# Mutations in a minibinder against a Schlafen AlbA-2 domain-containing protein

The target was a Schlafen AlbA-2 domain-containing protein from Cytophagales.

Target sequence: MTLQDITKLAQKGEGLHVEFKKKAAHPEKIVKEIIAMANTDGGYLLLGVDDDGTVSGQRYIEEEVYAMDKAIKELIHPPMVVERNTLAINQKKGVAIYRVLKSKDAPHFTLEEKKRKAYVRVADRSIQASREMWEIMKRKKSPKNVIFKYGKKEELLMKALATQPYITLREYMAMARIPVYIASRTLVKLVLANVLEIIPQESEDKFITKAHHLYS

Starting binder sequence: MSEEYRIVLPQSLEKGEPYVILYRTKNGEIKVKSAKTVEEALKIIEEIKSSSEDLESNELVLMAKQ

This is the structural model for those sequences.
Amino acid sequence: MTLQDITKLAQKGEGLHVEFKKKAAHPEKIVKEIIAMANTDGGYLLLGVDDDGTVSGQRYIEEEVYAMDKAIKELIHPPMVVERNTLAINQKKGVAIYRVLKSKDAPHFTLEEKKRKAYVRVADRSIQASREMWEIMKRKKSPKNVIFKYGKKEELLMKALATQPYITLREYMAMARIPVYIASRTLVKLVLANVLEIIPQESEDKFITKAHHLYS
Amino acid sequence: MSEEYRIVLPQSLEKGEPYVILYRTKNGEIKVKSAKTVEEALKIIEEIKSSSEDLESNELVLMAKQ
């Protein structure tokens, strides 16, 4: 990867597949971006790039890389390998590029005060995965046929999605008058069966029908 | 963790049809239909439900082959 390639990535701006960091000031926070990319669709973390896409570089790029490489090794579970290239801009400054592949071992997570937290990429942000998103990623790692009874709670859900663009877990619980574990399990099964799509959100995930998605 | 499926379903009737719909009629017969897409599968379910003096409540099972 050349300096021209990095400049092209930076000119496109941050997004689903690209994150900029000026420096590795808080490696423990930055690894969440790497986790989110690995759990979603891969991408690049550009170290030495300003928020506006300026490739300004870092004077002590090898110290920044050391901090990031250590954090990746120590904080990400299960372990993952991230490709890294370091390039000089001039005699004093360099940039680093971390290439993150979509991981077959997802979900990756951190341990934060004894809690496992996974992250997923949505637009240019990395957000904490919900319980449902985590379960979906986990079951996609070892795919099995999805078999379930299609009864009243499923019919009611699909009827609602014929007249509204999405439904949340809490809306489904209330509408179907079912406990959270039943609602959660049902939504997860329908996503795994490719009947629904999950769109992760910071507040509540949005579940949409795949049939309607095909015409949007 | 997740609920274990206890229903053993027959293989798809046609190759390349990952959605299998199994249902029980009121006279006790077990019927199987299959679909290539989720849209077709949902349409079949609606047809079974809307025409179904044959269908017992909650006796329709969907399998999505992975």

Every structure and outcome described here was predicted by a model, and none was measured experimentally.

## 1. Tyr19Leu and Val61Met

In the starting binder, Tyr19 on strand 1 hydrogen-bonded to the backbone of target Ala193, while Val61 on strand 3 grazed target residues Ile147 to Tyr150. The variant carrying Tyr19Leu and Val61Met was predicted to be detrimental and was dropped.

It could not be placed reliably on the target. Leucine lacks tyrosine's hydroxyl, so a lost hydrogen bond was a plausible cause, although Met61 may also have contributed.

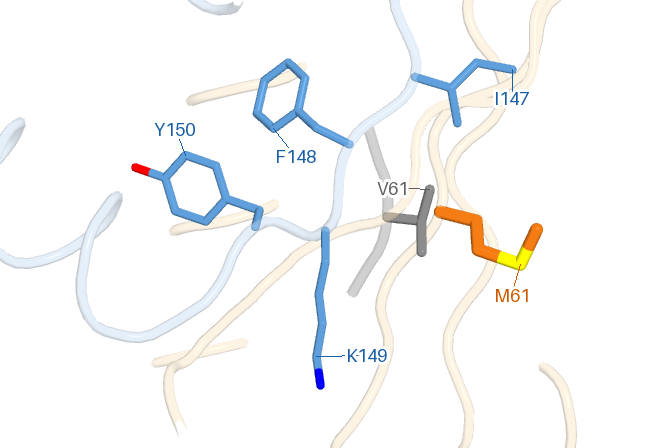
Val61Met, with the variant overlaid on the earlier pose, showing the old side chain in gray, the new in orange, and target Ile147, Phe148, Lys149 and Tyr150 in blue. Throughout, dashed lines are the polar contacts of just the one model drawn; the discussion ignores those that don't recur across predictions.

## 2. Val61Ile and Leu62Ile

Beside the lightly engaged Val61, binder Leu62 paired its backbone with target Phe148 and packed against that residue. Predicted binding with Val61Ile and Leu62Ile improved greatly, making this the best design so far.

Ile62 kept those contacts and also reached target Tyr150, while Ile61 brushed target Ile147 and Phe148. Binder Glu4 gained a salt bridge to target Lys189. Beta-branched isoleucine favors strands and may have suited this pairing beside aromatic rings, but neither mutation was tested alone.

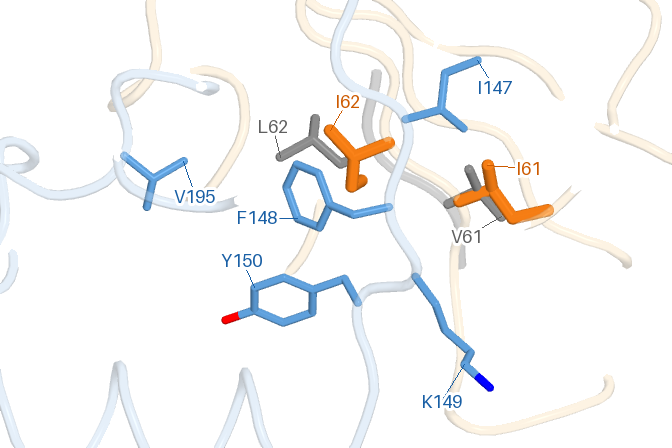
Leu62Ile and Val61Ile with target Ile147, Phe148, Lys149, Tyr150 and Val195.

## 3. Lys49Phe

Binder Lys49, on helix 2, lay against target Tyr150 and Glu155. Incorporating Lys49Phe was expected to leave affinity about the same, and the variant was not kept.

Phe49 touched the same residues. Binder Val38 gained packing against target Ala211, and the Glu4 salt bridge disappeared. Aromatic contact may have roughly compensated for removing a positive charge near the target's glutamate.

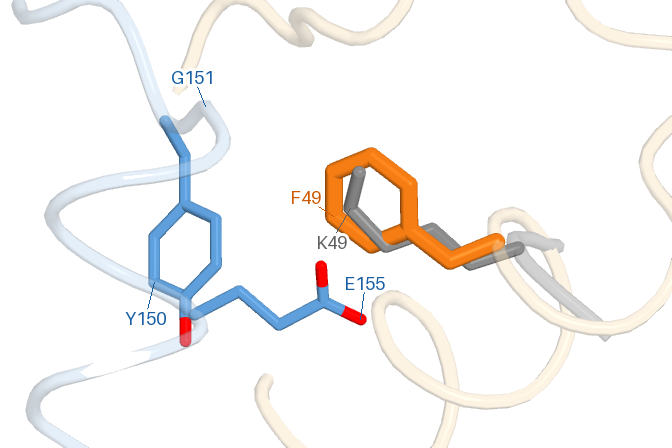
Lys49Phe with target Tyr150, Gly151 and Glu155.

## 4. Leu13Ile and Asn58Leu

Both positions lay in binder loops: Leu13 had no persistent target contact, and Asn58 skimmed target Tyr150 and Gly151. Adding Leu13Ile and Asn58Leu made modelled binding much weaker, so both were discarded.

Ile13 stayed off the target, and Leu58 grazed target Lys149 and Tyr150. The binder shifted, pairing its Leu60 backbone with target Phe148 and losing the hydrogen bond from its Tyr19 to target Ala193. Asparagine adopts turn conformations that leucine disfavors, so the approach to strand 3 may have been distorted, although the mutations were not separated.

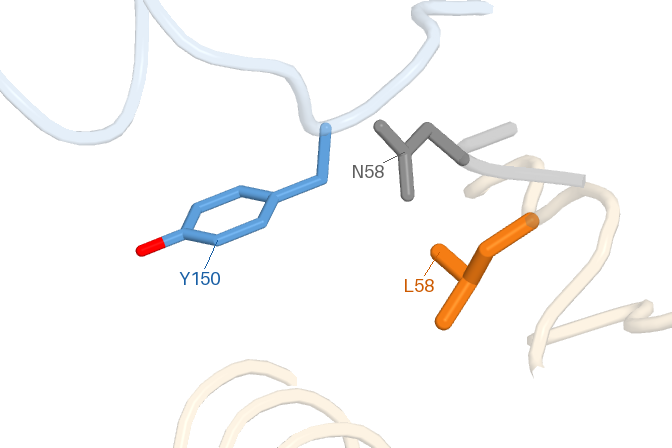
Asn58Leu with target Tyr150, the old binder overlaid on the new pose.

## 5. Ser34Gly

Ser34, on binder strand 2, made no lasting contact with the target. Ser34Gly was computed to be destabilizing for binding and was not retained.

Gly34 made no contact either. Binder Val38 gained packing against target Lys210 and Ala211, but the Glu4 salt bridge was lost. Glycine forms strands poorly and may have loosened the binder's sheet.

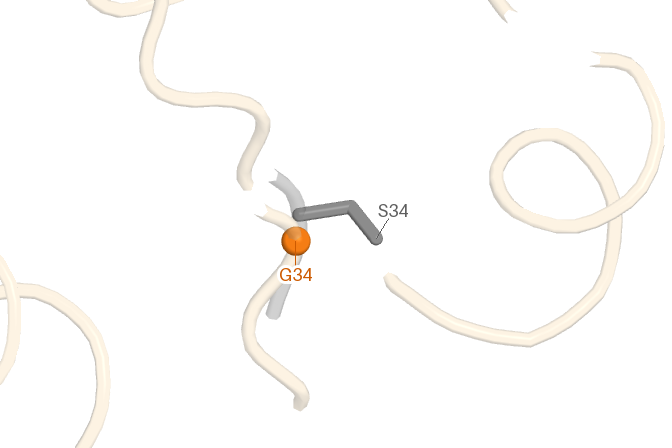
Ser34Gly, with no target residue near enough to draw.

## 6. Leu42Tyr and Met63Leu

Binder Leu42, on helix 2, rested against target Tyr150 and Leu214, and Met63, on strand 3, against target Asn145 and Ile147. The variant combining Leu42Tyr and Met63Leu was predicted to be strongly detrimental and was set aside.

No dependable pose emerged, leaving the new contacts unknown. Tyrosine may have crowded the space around position 42, or branched leucine may have fitted less well than flexible methionine at position 63.

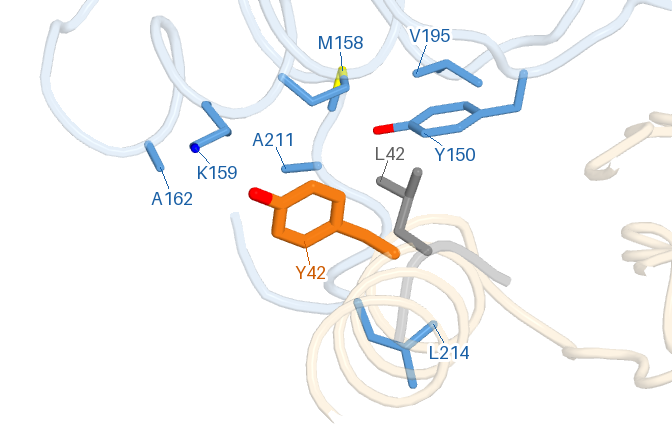
Leu42Tyr with target Tyr150, Met158, Lys159, Ala162, Val195, Ala211 and Leu214.

## 7. Arg24Tyr and Lys49Phe

Binder Arg24, on strand 1, had no regular target partner, while Lys49 still met target Tyr150 and Glu155. Computed binding with Arg24Tyr and Lys49Phe improved, and both entered the best design so far.

Tyr24 remained off the interface, and Phe49 kept lysine's partners. Elsewhere, binder Glu4 gained a salt bridge to target Arg139, Ile7 packed against target Phe148, and Glu39 hydrogen-bonded to the backbone of target His212. Because Lys49Phe alone had been neutral, the gain appeared to require Tyr24, which may have steadied the fold independently or together with Phe49.

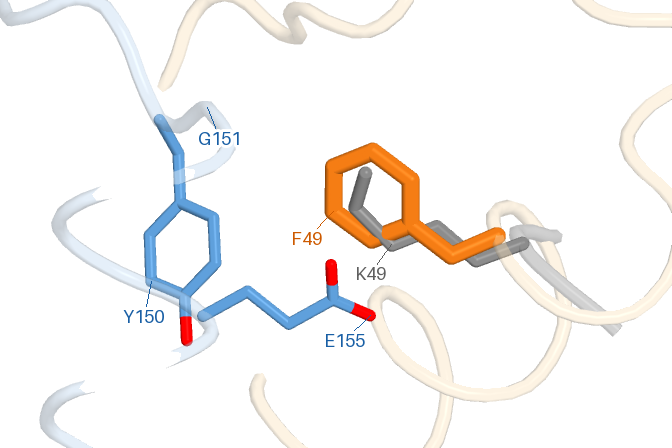
Lys49Phe beside target Tyr150, Gly151 and Glu155.

## 8. Glu17Tyr

Glu17 occupied a binder loop without sustained target contact. Incorporating Glu17Tyr was predicted to boost affinity, and the variant became the best design so far.

Tyr17 did not engage the target itself. Binder Tyr5 gained packing and a hydrogen bond to the backbone at target Ile147, and Leu13 met target Asn145. Meanwhile, binder Ile7 left Ile147 and Glu4 lost its salt bridges. The benefit was probably indirect, perhaps through a resettling of helix 1.

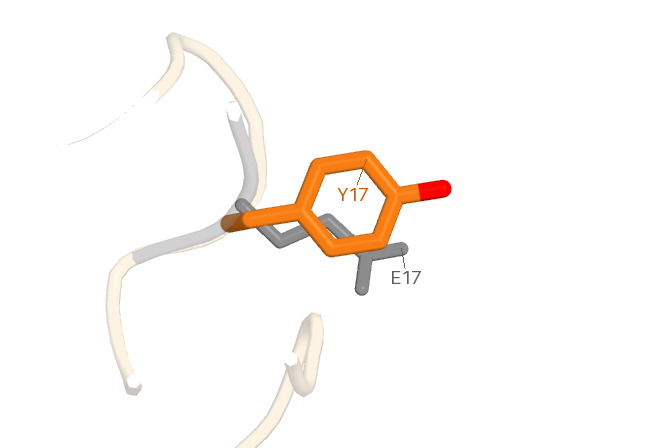
Glu17Tyr, with no target residue within drawing range.

## 9. Glu3Lys and Leu42Arg

Binder Glu3, in the N-terminal loop, formed a salt bridge with target Lys189, and Leu42 now packed against target Tyr150 and Met158. Adding Glu3Lys and Leu42Arg was expected to make binding far weaker, and neither was kept.

Lys3 lost contact, and Arg42 retained only Met158. Hydrogen bonds from binder Tyr5 and Tyr19 to target Ile147 and Asn194, respectively, also disappeared. Charge reversal near Lys189, a charge placed in a hydrophobic patch, or both could have been responsible.

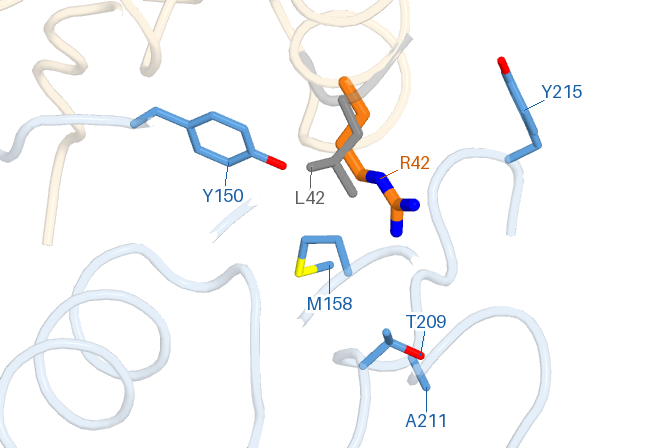
Leu42Arg with target Tyr150, Met158, Thr209, Ala211 and Tyr215.

## 10. Asn27Asp

Asn27 sat in a binder loop with no stable target partner. Asn27Asp was modelled as neutral for binding and was not carried forward.

Asp27 likewise stayed out of the interface. A similarly sized side chain away from the target probably changed little, despite its charge.

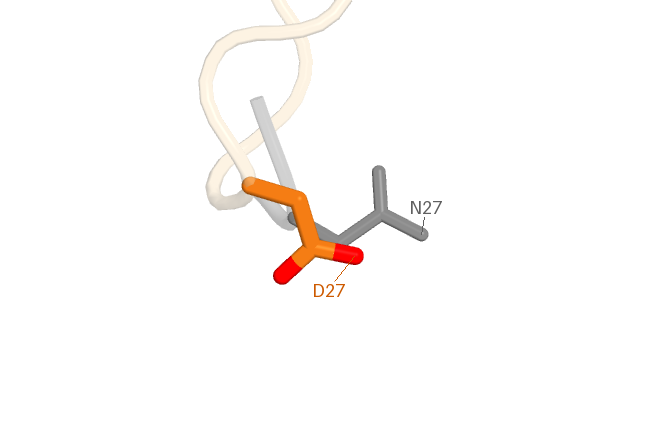
Asn27Asp, with no target residue close enough to show.

## 11. Arg6Tyr

Arg6, on binder helix 1, did not consistently touch the target. The Arg6Tyr variant was predicted to be highly detrimental and was rejected.

Tyr6 made no steady contact either. Binder Phe49 gained packing against target Glu155, but Tyr5 lost its hold on target Ile147, and Leu13 left target Asn145. Replacing a flexible, charged side chain with a ring may have disturbed the seating of helix 1.

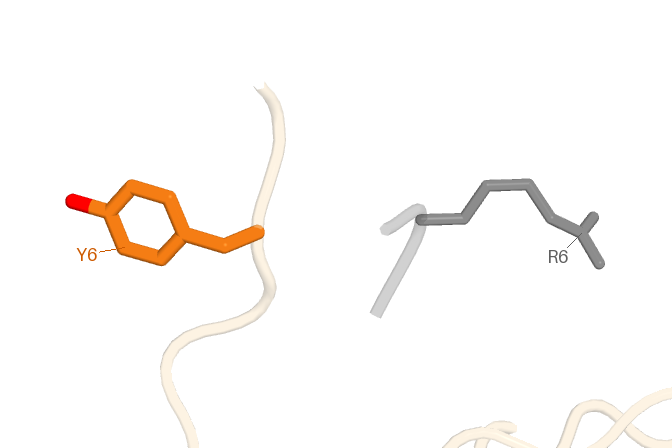
Arg6Tyr, the old binder overlaid on the new pose, with no target residue near enough to draw.

## 12. Val8Ile, Pro18Ala and Lys33Tyr

Binder Val8 on helix 1, Pro18 on strand 1 and Lys33 on strand 2 all lacked persistent target contacts. Modelled binding with Val8Ile, Pro18Ala and Lys33Tyr improved, and all three joined the best design so far.

The new residues also stayed off the target. Binder Gln66 exchanged a hydrogen bond to target Lys144 for packing and gained hydrogen bonds to target Asn145 and Leu192. The binder's Tyr5 hydrogen bond and Leu13 packing were lost. Better internal packing or a more regular sheet may have helped, but no single mutation could be credited.

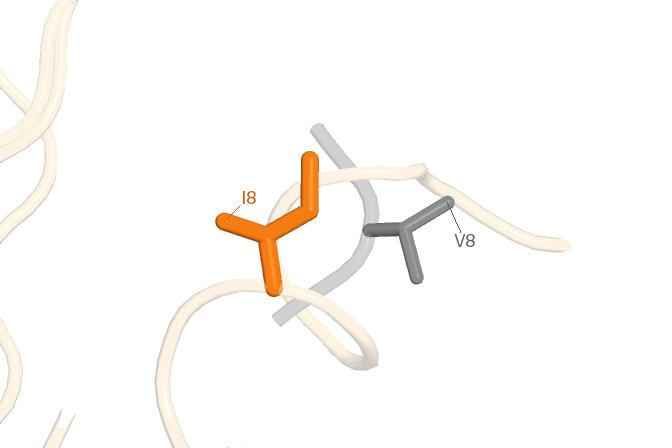
Val8Ile, the old binder overlaid on the new pose, with no target residue in drawing range.

## 13. Arg6Lys

Binder Arg6 now lightly touched target Ile147. Incorporating Arg6Lys was not expected to alter affinity appreciably, so arginine stayed.

Lys6 had no lasting target contact. Together with the tyrosine result, this suggested that a flexible, positively charged side chain suited position 6, whether or not it reached the target.

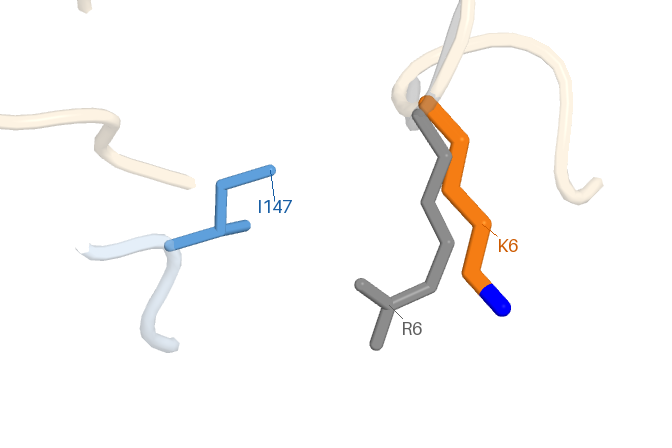
Arg6Lys with target Ile147.

## 14. Leu13Ile, Ser50Ala and Asn58Leu

Binder Leu13 grazed target Asn145, Ser50 on helix 2 had no steady partner, and Asn58 brushed target Tyr150, Gly151 and Lys152. Adding Leu13Ile, Ser50Ala and Asn58Leu made predicted binding much weaker, and the variant was dropped.

Its position on the target was too uncertain to assign contacts. The resemblance to variant 4 pointed toward their shared mutations, Leu13Ile and Asn58Leu.

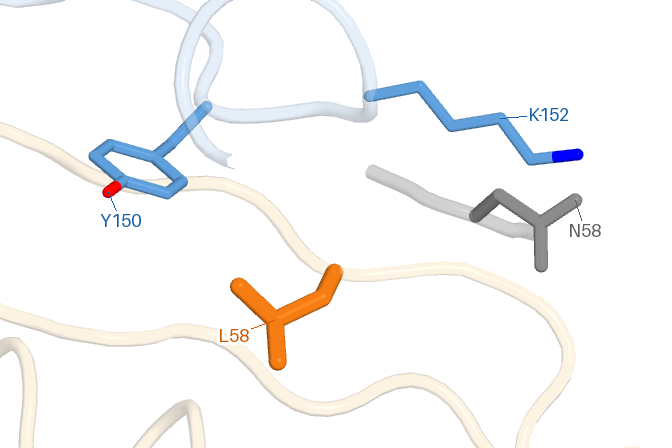
Asn58Leu with target Tyr150 and Lys152, the variant overlaid on the earlier pose.

## 15. Pro10Glu and Leu13Ile

Binder Pro10, on helix 1, lacked a regular target contact, and Leu13 only skimmed target Asn145. Pro10Glu with Leu13Ile was computed to be neutral for binding and was not adopted.

Glu10 hydrogen-bonded to Asn145, while Ile13 lost contact. This tolerance of Ile13 made Asn58Leu the likelier cause of the losses in variants 4 and 14, although Glu10 could have masked a penalty.

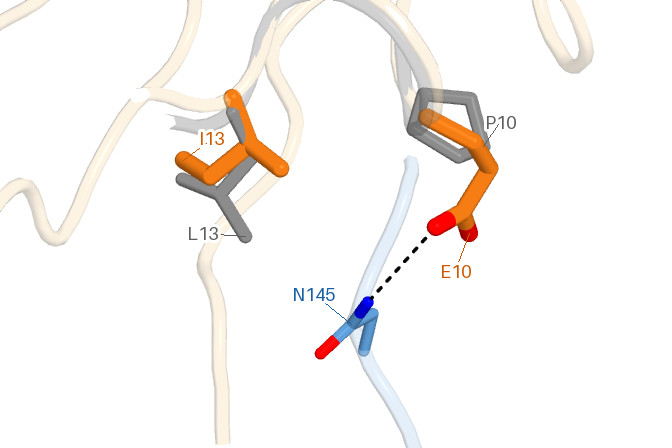
Pro10Glu and Leu13Ile with target Asn145.

## The resulting design and the target's preferences

Variant 12 was the best design overall, with a confidently modelled interface and far better predicted binding than the start. It carried Val8Ile, Glu17Tyr, Pro18Ala, Arg24Tyr, Lys33Tyr, Lys49Phe, Val61Ile and Leu62Ile.

Final binder sequence: MSEEYRIILPQSLEKGYAYVILYYTKNGEIKVYSAKTVEEALKIIEEIFSSSEDLESNELIIMAKQ

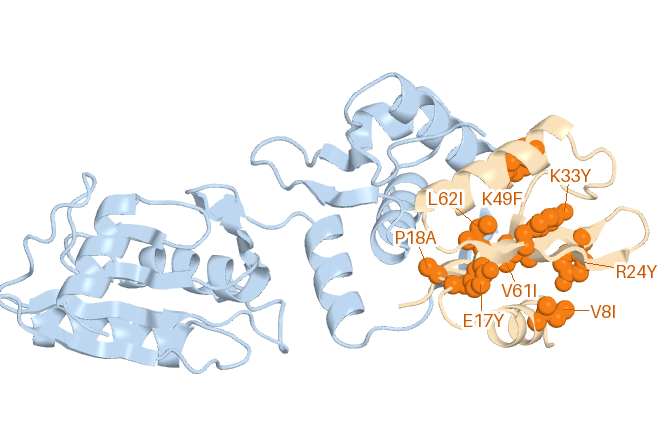
The final complex, with the target in pale blue, the binder in pale orange and side chains that differ from the start as orange spheres.

The predictions favored a binder strand whose Leu60, Ile62 and Ala64 paired backbones with target Tyr150, Phe148 and Val146, respectively, with isoleucines preferred jointly at positions 61 and 62. Nonpolar packing surrounded this strand: binder Tyr5, Leu9 and Met63 met target Ile147, Ile45 and Phe49 met target Tyr150, Leu42 met target Met158, and Val38 met target Val195 and Ala211. Polar side chains secured the target's backbone, with binder Tyr19 bonding to Ala193 and Asn194, and binder Gln66 to Leu192.

Outside this core, the predictions favored tyrosine at binder position 17 and, alongside Phe49, at 24, with arginine or lysine at 6. They disfavored tyrosine at 6 and glycine at 34. On the less certain evidence of combined mutations, they also argued against leucine at 58, a bulky or charged residue at 42, charge reversal at 3, and removal of Tyr19.